Designing a minibinder against a Buchnera lytic transglycosylase

The target is a peptidoglycan lytic exotransglycosylase from Buchnera aphidicola, and the sequence used may represent a single domain. Its binding site combines a largely nonpolar helical surface, neighboring loops and a short strand near the C-terminus. Every structure and binding outcome described here comes from computation, not measurement.

Target sequence: MLIISLIFLTGYNNFIHVEKKLKINYFLNKNIIEKKIHNWKSFIKTSSYKYNVDDKLIKSVIYAESSGNPYAKSNSNAIGLMQIKPSSAGVEIYRLNGKKGQPSIQELYNPKINIDIGTAYISLLQKKNFLVSKTKI

Starting binder, 73 residues: MKATVRASPDGEVELRVDGEVRRFRLDEDDVSVLLFVVDPEGRPRVVFILTREDGEVVVERYDLAAILRRLRR

In silico complex, binder last:
Amino acid sequence: MLIISLIFLTGYNNFIHVEKKLKINYFLNKNIIEKKIHNWKSFIKTSSYKYNVDDKLIKSVIYAESSGNPYAKSNSNAIGLMQIKPSSAGVEIYRLNGKKGQPSIQELYNPKINIDIGTAYISLLQKKNFLVSKTKI
Amino acid sequence: MKATVRASPDGEVELRVDGEVRRFRLDEDDVSVLLFVVDPEGRPRVVFILTREDGEVVVERYDLAAILRRLRR
């Protein structure tokens, strides 16, 4: 059965389009993202400024990883808003900051700490030639 | 997967994914819009950030799948 799905927007077009044989879905989502992550806006802006990472990218990652749930935990031990693994991105950022060990799971449930570590890691990826393209019309 | 976006100053947006084209229009009051391109399993692959700026639409593209994969390693 072919399922044609439209994700309706709260005033905007959000849709998953399953009709295409490419099995690729698209959606447009501005107000839904803001409602889901509104509680964390100050932490996002602080980390954006601190690490020179576009706050809209930070919001996109939070939405994609946790939908704004600071208590999200994956089966692979990815924790919190940006789904940080203590033993991977967590330990790498600790080492860059001169800290031993890795962040605790409890620390990563803290929205401020989680966003700071996750944004620092995105900044690190950008500095290591992680490709980002920007186009003006 | 190849995903590109073109946008006009009047807010017309053309999303092209592997040769398939979708067209839509931004609302006139949209300041910044996130456009997620997902795979059939619903996993994000690319995000486009469209921002209205001085009578233009600035389009930024991020390989979201690569970012998320690195975060979860």

At the start, binder strand 4 runs along target residues N25 to N29, and strand 6 pairs with target S133 to T135. The binder's helix lies against target L57, E65, Y121 and their neighbors. Each variant makes one or more swaps in the running best, initially the starting binder, and is compared with it.

1. The swap I67F changes a helix residue that rests against target L57 and I122. Predicted affinity falls sharply, and no reliable bound structure emerges. The rigid aromatic ring is probably too bulky for the space that isoleucine occupies, although both side chains are hydrophobic. The starting binder is kept.

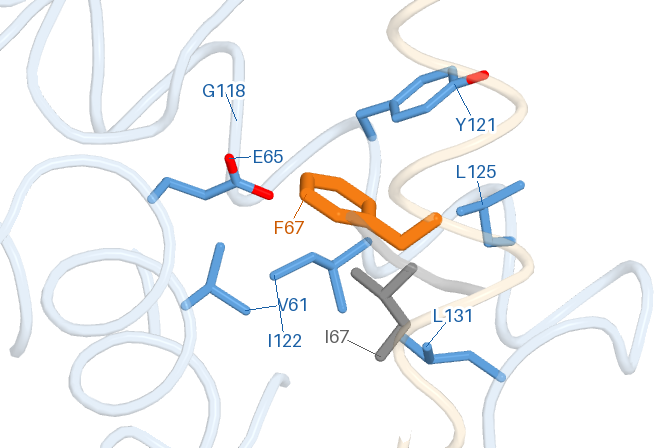
I67F is shown with the old side chain in gray, the new one in orange and target residues, including Y121, I122 and L125, in blue. In every panel, a dashed line is a polar contact in that particular model; the text counts only contacts that most of the models share.

2. L34V and V38A shorten two side chains on strand 4. L34 touches target I33 and makes a backbone hydrogen bond with target N29, while V38 meets target N25 through both packing and a backbone bond. Computed binding goes far down, with no dependable placement of the binder. Smaller side chains may support the strand poorly, but neither swap is tested alone.

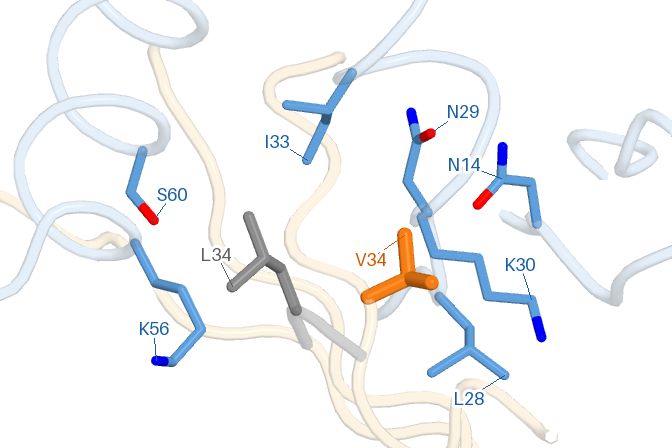
L34V, laid onto the earlier pose, is shown near target N29, I33 and K56.

3. This variant combines F24S on strand 3, P40T in a loop and L68Y in the helix. F24 contacts target L28, P40 target K23, and L68 target A64 and E65. The combination is predicted to be strongly deleterious, and the complex cannot be modelled with confidence. Lost aromatic packing, a looser loop and crowding by tyrosine are all possible causes.

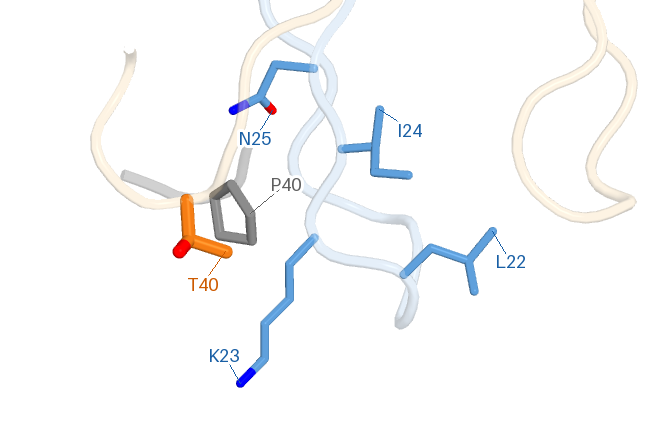
P40T, laid onto the earlier pose, is shown beside target L22 to N25.

4. V38G removes the side chain that meets target N25, and I49L reshapes a strand 5 residue lying against target K56. The variant is predicted to bind much more weakly, and its position on the target is uncertain. Glycine and leucine favor strands less than the beta-branched residues they replace, which may unsettle the sheet.

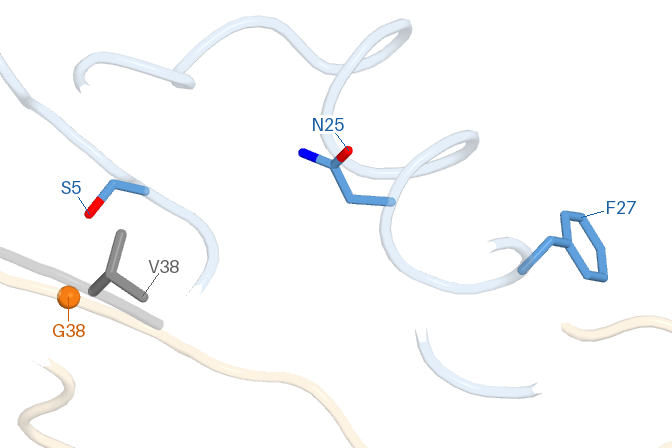
V38G is shown with target S5, N25 and F27.

5. D29E lengthens a loop residue with no persistent target contact, while V38Q puts an amide in place of the valine beside target N25. Predicted affinity falls steeply, leaving no trustworthy complex. The interface location of V38Q makes it the likelier cause, although D29E cannot be excluded.

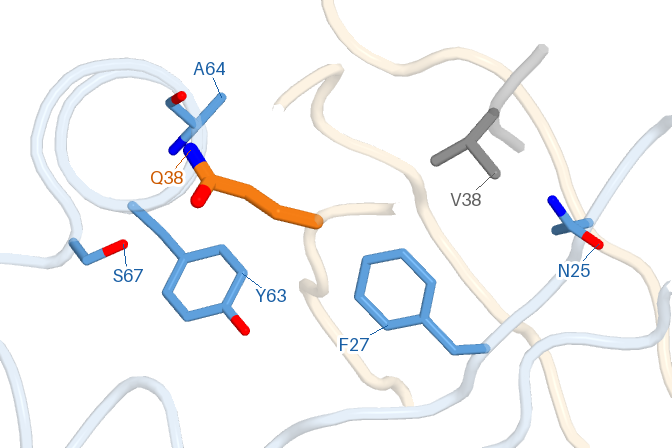
V38Q, laid onto the earlier pose, is shown with target N25, F27 and Y63.

6. V17Y changes a strand 2 residue touching target I24 and Y26. With it, F36N replaces a strand 4 ring nestled among target F27, I33, S60 and Y63, at a position whose backbone bonds to F27. Computed binding drops greatly, and no clear binding mode remains. A small polar amide is probably a poor substitute for that ring, though the added bulk at position 17 may also matter.

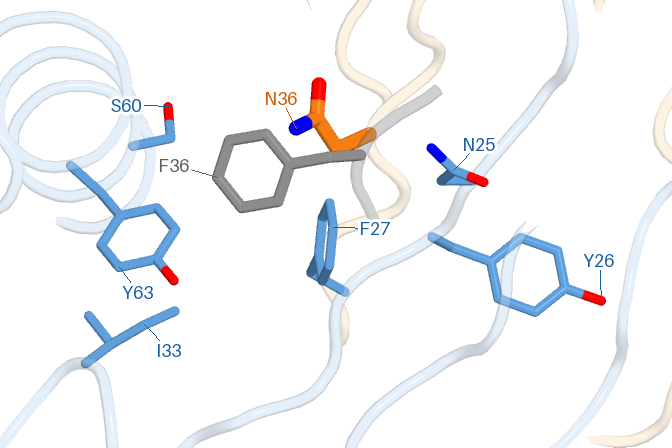
F36N is shown among target F27, I33, S60 and Y63.

7. D30E, V38N and L68A come together. Loop residue D30 packs and forms a salt bridge with target K30, V38 pairs with target N25, and L68 contacts target A64 and E65. Predicted affinity rises, and this variant becomes the running best. The binder shifts: E30 keeps the salt bridge, N38 grazes target K23 and N25, and A68 only brushes target E65. Binder F24, S32 and V58 gain contacts with target Y26, K56 and K134, respectively, while I67 leaves target L57 and I122. The benefit may come from this reseating, perhaps permitted by the smaller residue at 68, but no single swap can be credited.

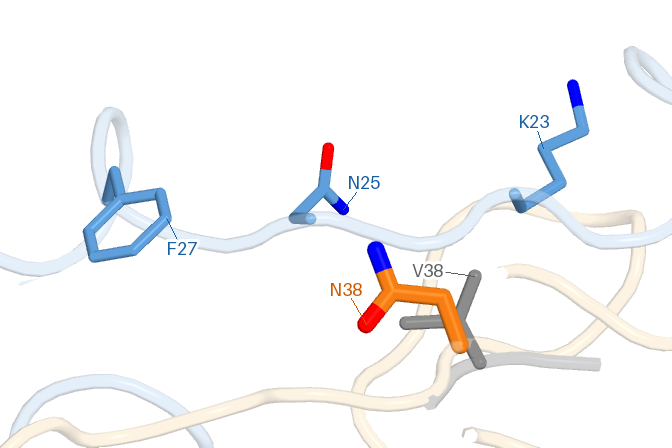
V38N is shown with target K23, N25 and F27.

8. L35I alters a strand 4 residue now against target Y26. E60R reverses a charge on strand 6, where the glutamate touches target L131 and K134 and lies near the acidic target D54. The pair is predicted to bind more tightly and is carried forward. The binder moves again, leaving I35 in light contact with target F27 and R60 against target V132. Relief of repulsion from D54 is a plausible reason, although R60 now lies near the positive target K134, and L35I may contribute.

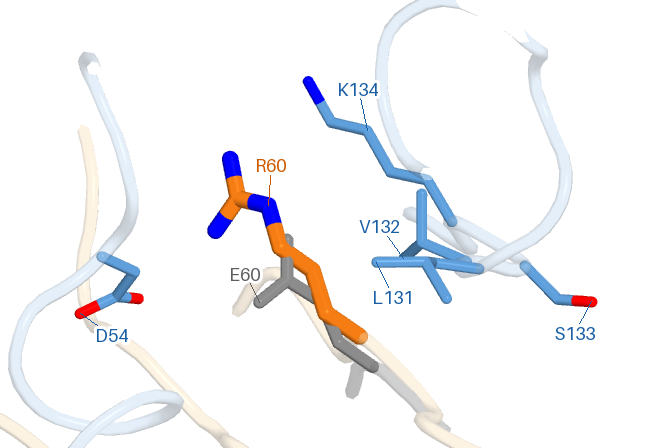
E60R is shown with target D54, V132 and K134.

9. On strand 4, S32A and V33L replace residues that contact target K56 and F8, respectively. The swaps are predicted to be neutral and are not kept. In a shifted arrangement, A32 still meets K56, L33 skims target I7, and binder I67 regains target I122. These small exchanges may roughly cancel.

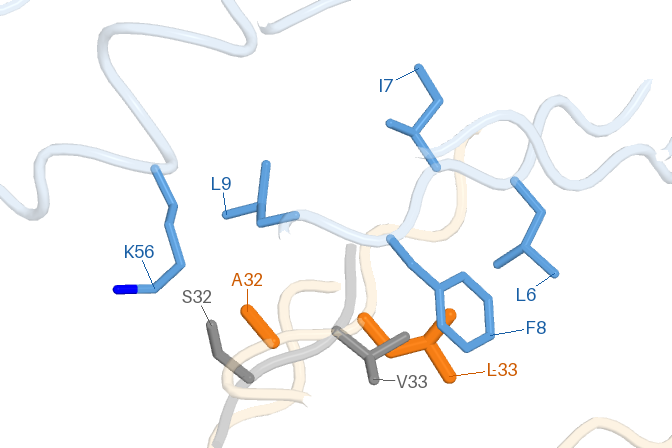
S32A and V33L are shown with target I7, F8 and K56.

10. L64A trims a helix residue that makes only glancing contact with target L57, S60, V61, A64 and E65. Computed binding goes down sharply, and the binder can no longer be placed reliably. The leucine may fill space between the binder's helix, its sheet and the target, a role that its light contacts would understate.

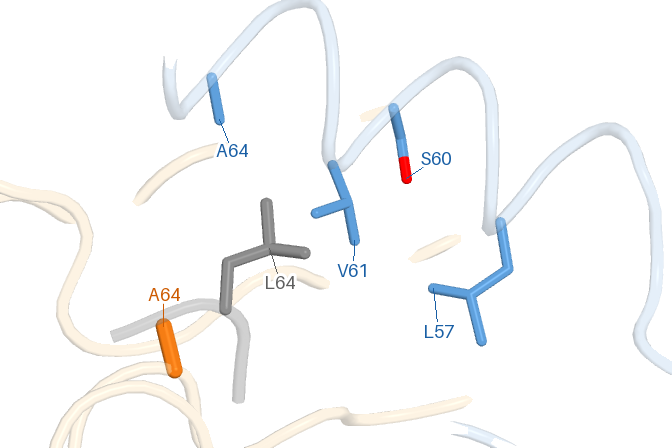
L64A is shown with target L57, S60, V61 and A64.

11. V5A shortens a strand 1 residue that has no lasting contact with the target. The swap is predicted to be beneficial and joins the running best. A5 has no steady target partner either, so the contacts do not explain the gain. An adjustment within the binder's own fold is one possibility.

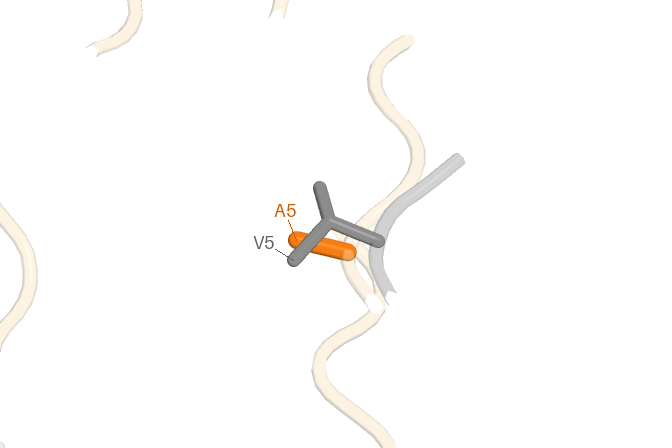
V5A is shown with no target residue close enough to be drawn.

12. S32A is paired with V57I. S32 lies against target K56, and V57, on strand 6, just reaches target T135. Predicted affinity falls a long way. The binder shifts, and I57 gains packing and a backbone hydrogen bond with target I137, but A32 and binder L34 both lose K56. The gain at the end of strand 6 seems to come at the expense of more useful packing on strand 4.

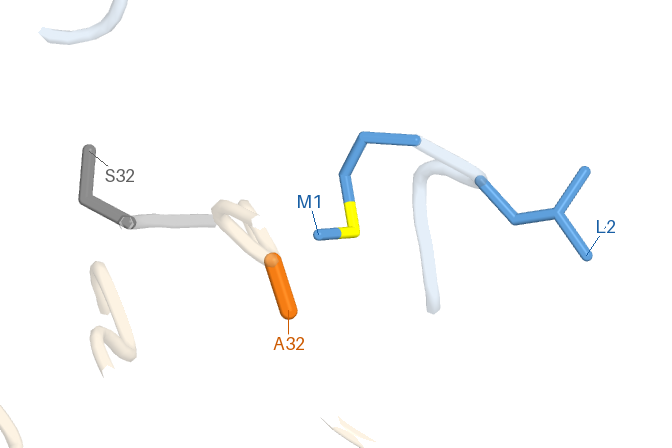
S32A is shown near target M1 and L2, with the old binder laid onto the new pose.

13. V31D introduces a negative charge at a loop position without a steady target partner. Computed binding is about the same, so the running best stands. D31 finds no partner either. Elsewhere, binder A7 and T51 gain target I137 and K56, while binder F24, E56 and V58 lose target Y26, K136 and K134, respectively. The loop probably tolerates a charge because it can face solvent.

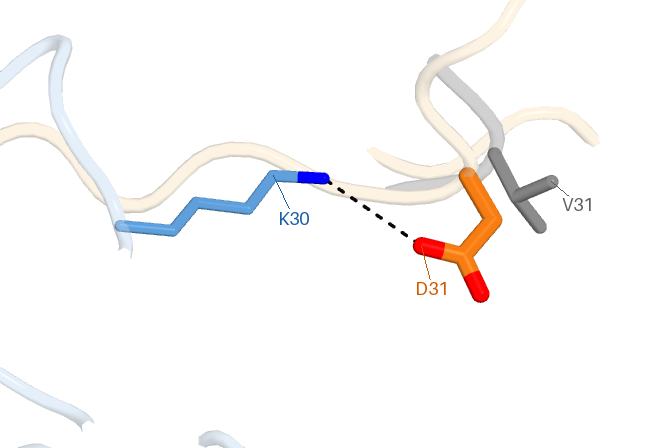
V31D is shown near target K30.

14. V57I now appears alone, at the position that lightly touches target T135. Predicted affinity holds level, and the swap is not retained. Isoleucine makes the same faint contact, suggesting that the extra carbon has little to do. This swap by itself does not reproduce the loss in variant 12.

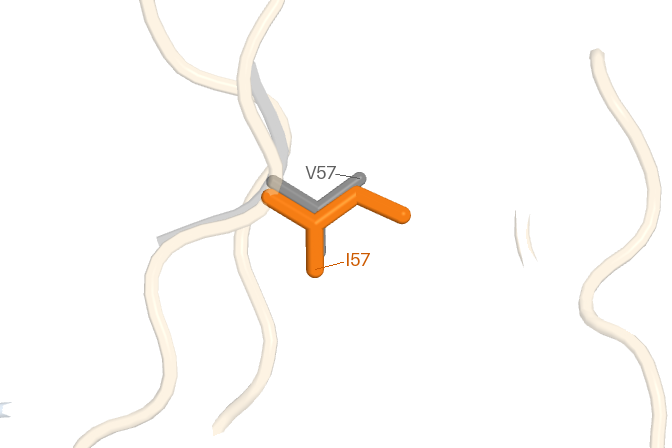
V57I is shown with no target residue near enough to be drawn.

15. D27P, at a loop position with no regular target contact, accompanies S32A and V57I, whose original residues meet target K56 and, faintly, T135. The combination is predicted to be neutral and is set aside. The binder shifts and its F24 loses target Y26, but A32 holds K56, while I57 brushes target T135 and I137. The contrast with variant 12 suggests that the seating of the binder matters more than either shared swap. How proline might influence it is unclear.

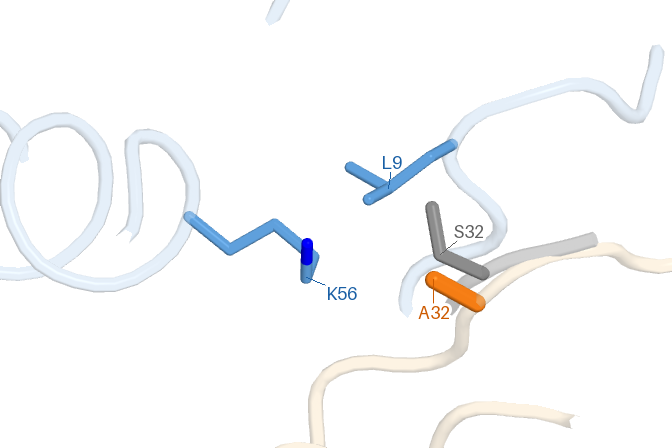
S32A is shown with target L9 and K56.

16. R73L replaces the binder's last residue, which forms a backbone hydrogen bond to target S88. The variant is predicted to bind more weakly. L73 only grazes target K85 and S88. As the binder moves, V17 and F24 lose target I24 and Y26, and R61 loses its backbone bond with target S133. Arginine may suit this polar patch better and so help hold distant contacts in place.

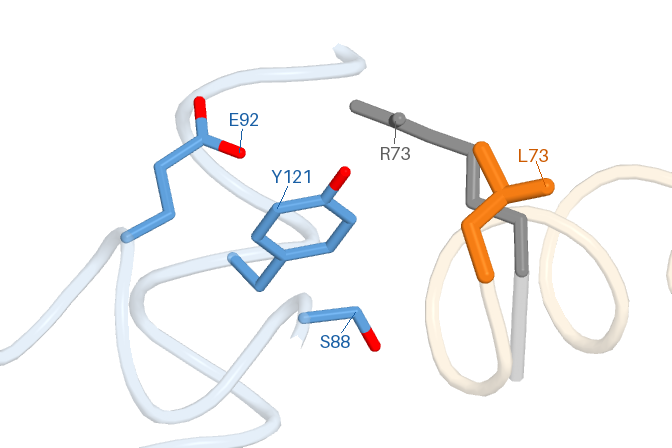
R73L is shown with target S88, E92 and Y121.

17. This variant carries L34K, D39E and E56I. L34 sits against target I33 and K56, loop residue D39 lightly touches target K23, and E56 on strand 6 forms a salt bridge with target K136. Computed binding goes down steeply. In the shifted complex, K34 keeps only target K56, E39 has no steady contact, and I56 trades the salt bridge for packing against target I137. Binder V17, F24 and F36 lose target I24, Y26 and I33, respectively. Placing lysine beside lysine and removing a charge pair could both be costly.

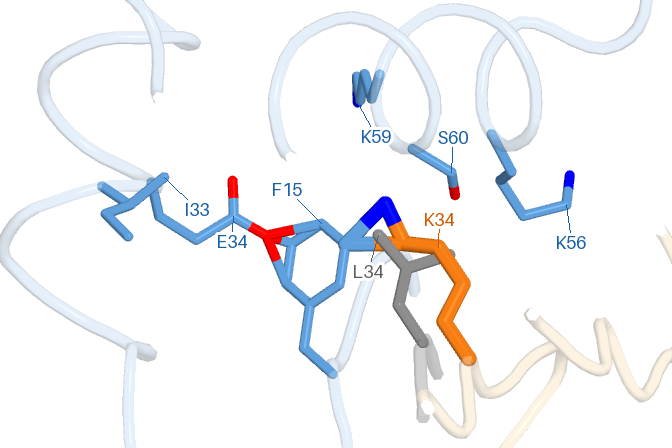
L34K is shown with target I33, K56 and K59.

18. V59H changes a strand 6 residue whose backbone bonds with target T135. The swap is predicted to be highly deleterious, and no convincing complex results. Although the bond involves main-chain atoms, compact, strand-favoring valine probably supports its geometry better than a larger, polar histidine.

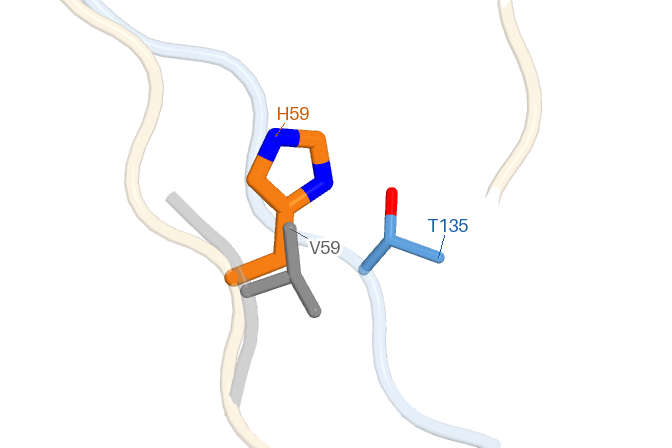
V59H, laid onto the earlier pose, is shown beside target T135.

19. S32A, at the contact with target K56, is combined with R69S, at a helix position with no consistent target partner. Predicted affinity falls. A32 still touches K56 and S69 gains nothing, so the contacts offer no explanation. Serine may weaken the helix, but R69S is not tested alone.

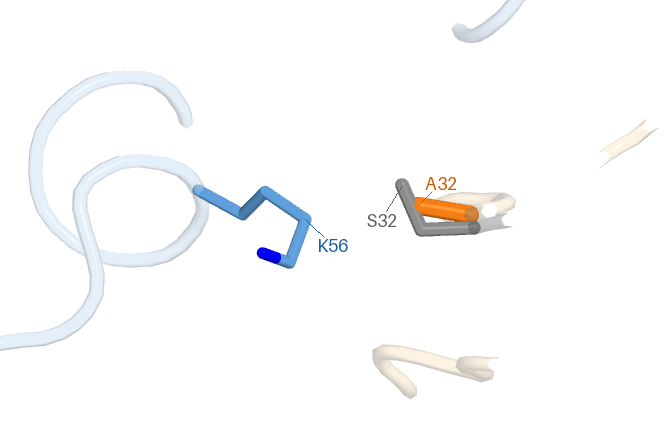
S32A is shown with target K56.

The best design overall is variant 11, which carries V5A, D30E, L35I, V38N, E60R and L68A. It is predicted to bind far more tightly than the starting binder, and its interface is modelled with confidence.

Final binder: MKATARASPDGEVELRVDGEVRRFRLDEDEVSVLIFVNDPEGRPRVVFILTREDGEVVVRRYDLAAIARRLRR

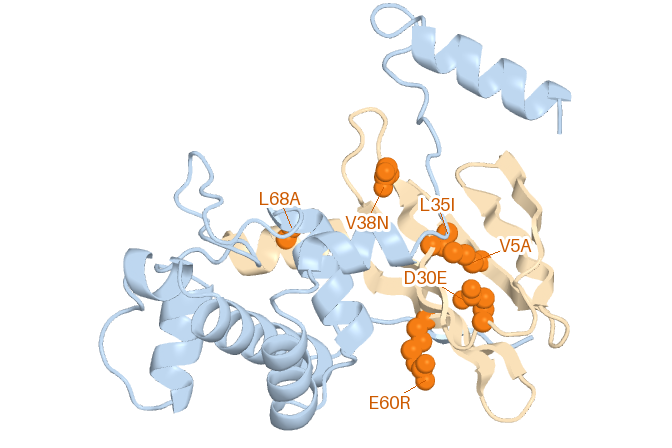
The final complex is shown with the target in pale blue, the binder in pale orange and the side chains that differ from the start as orange spheres.

The predictions favor a binder that covers the target's helical surface with nonpolar side chains. Binder F36 supplies an aromatic ring among target F27, I33, S60 and Y63, while binder L34, V47 and I49 cover the region around target K56 and S60. In the binder's helix, size appears to matter: leucine is preferred to alanine at 64, and isoleucine to phenylalanine at 67.

Polar contacts surround this center. Binder V59 and R61 pair through their backbones with target T135 and S133, binder E56 and R72 form salt bridges with target K136 and E65, and binder R73 bonds to target S88. Binder E30, N38 and A68 are favored as a group, as are I35 and R60, while alanine at 5 helps on its own without a steady target contact.

The predictions argue against histidine at binder position 59 and leucine at 73. Less directly, through combined swaps, they also disfavor lysine at 34, a small polar residue at 36, tyrosine at 68, and glycine, alanine or glutamine at 38. Above all, they favor keeping strand 4 packed against the target and strand 6 paired with it.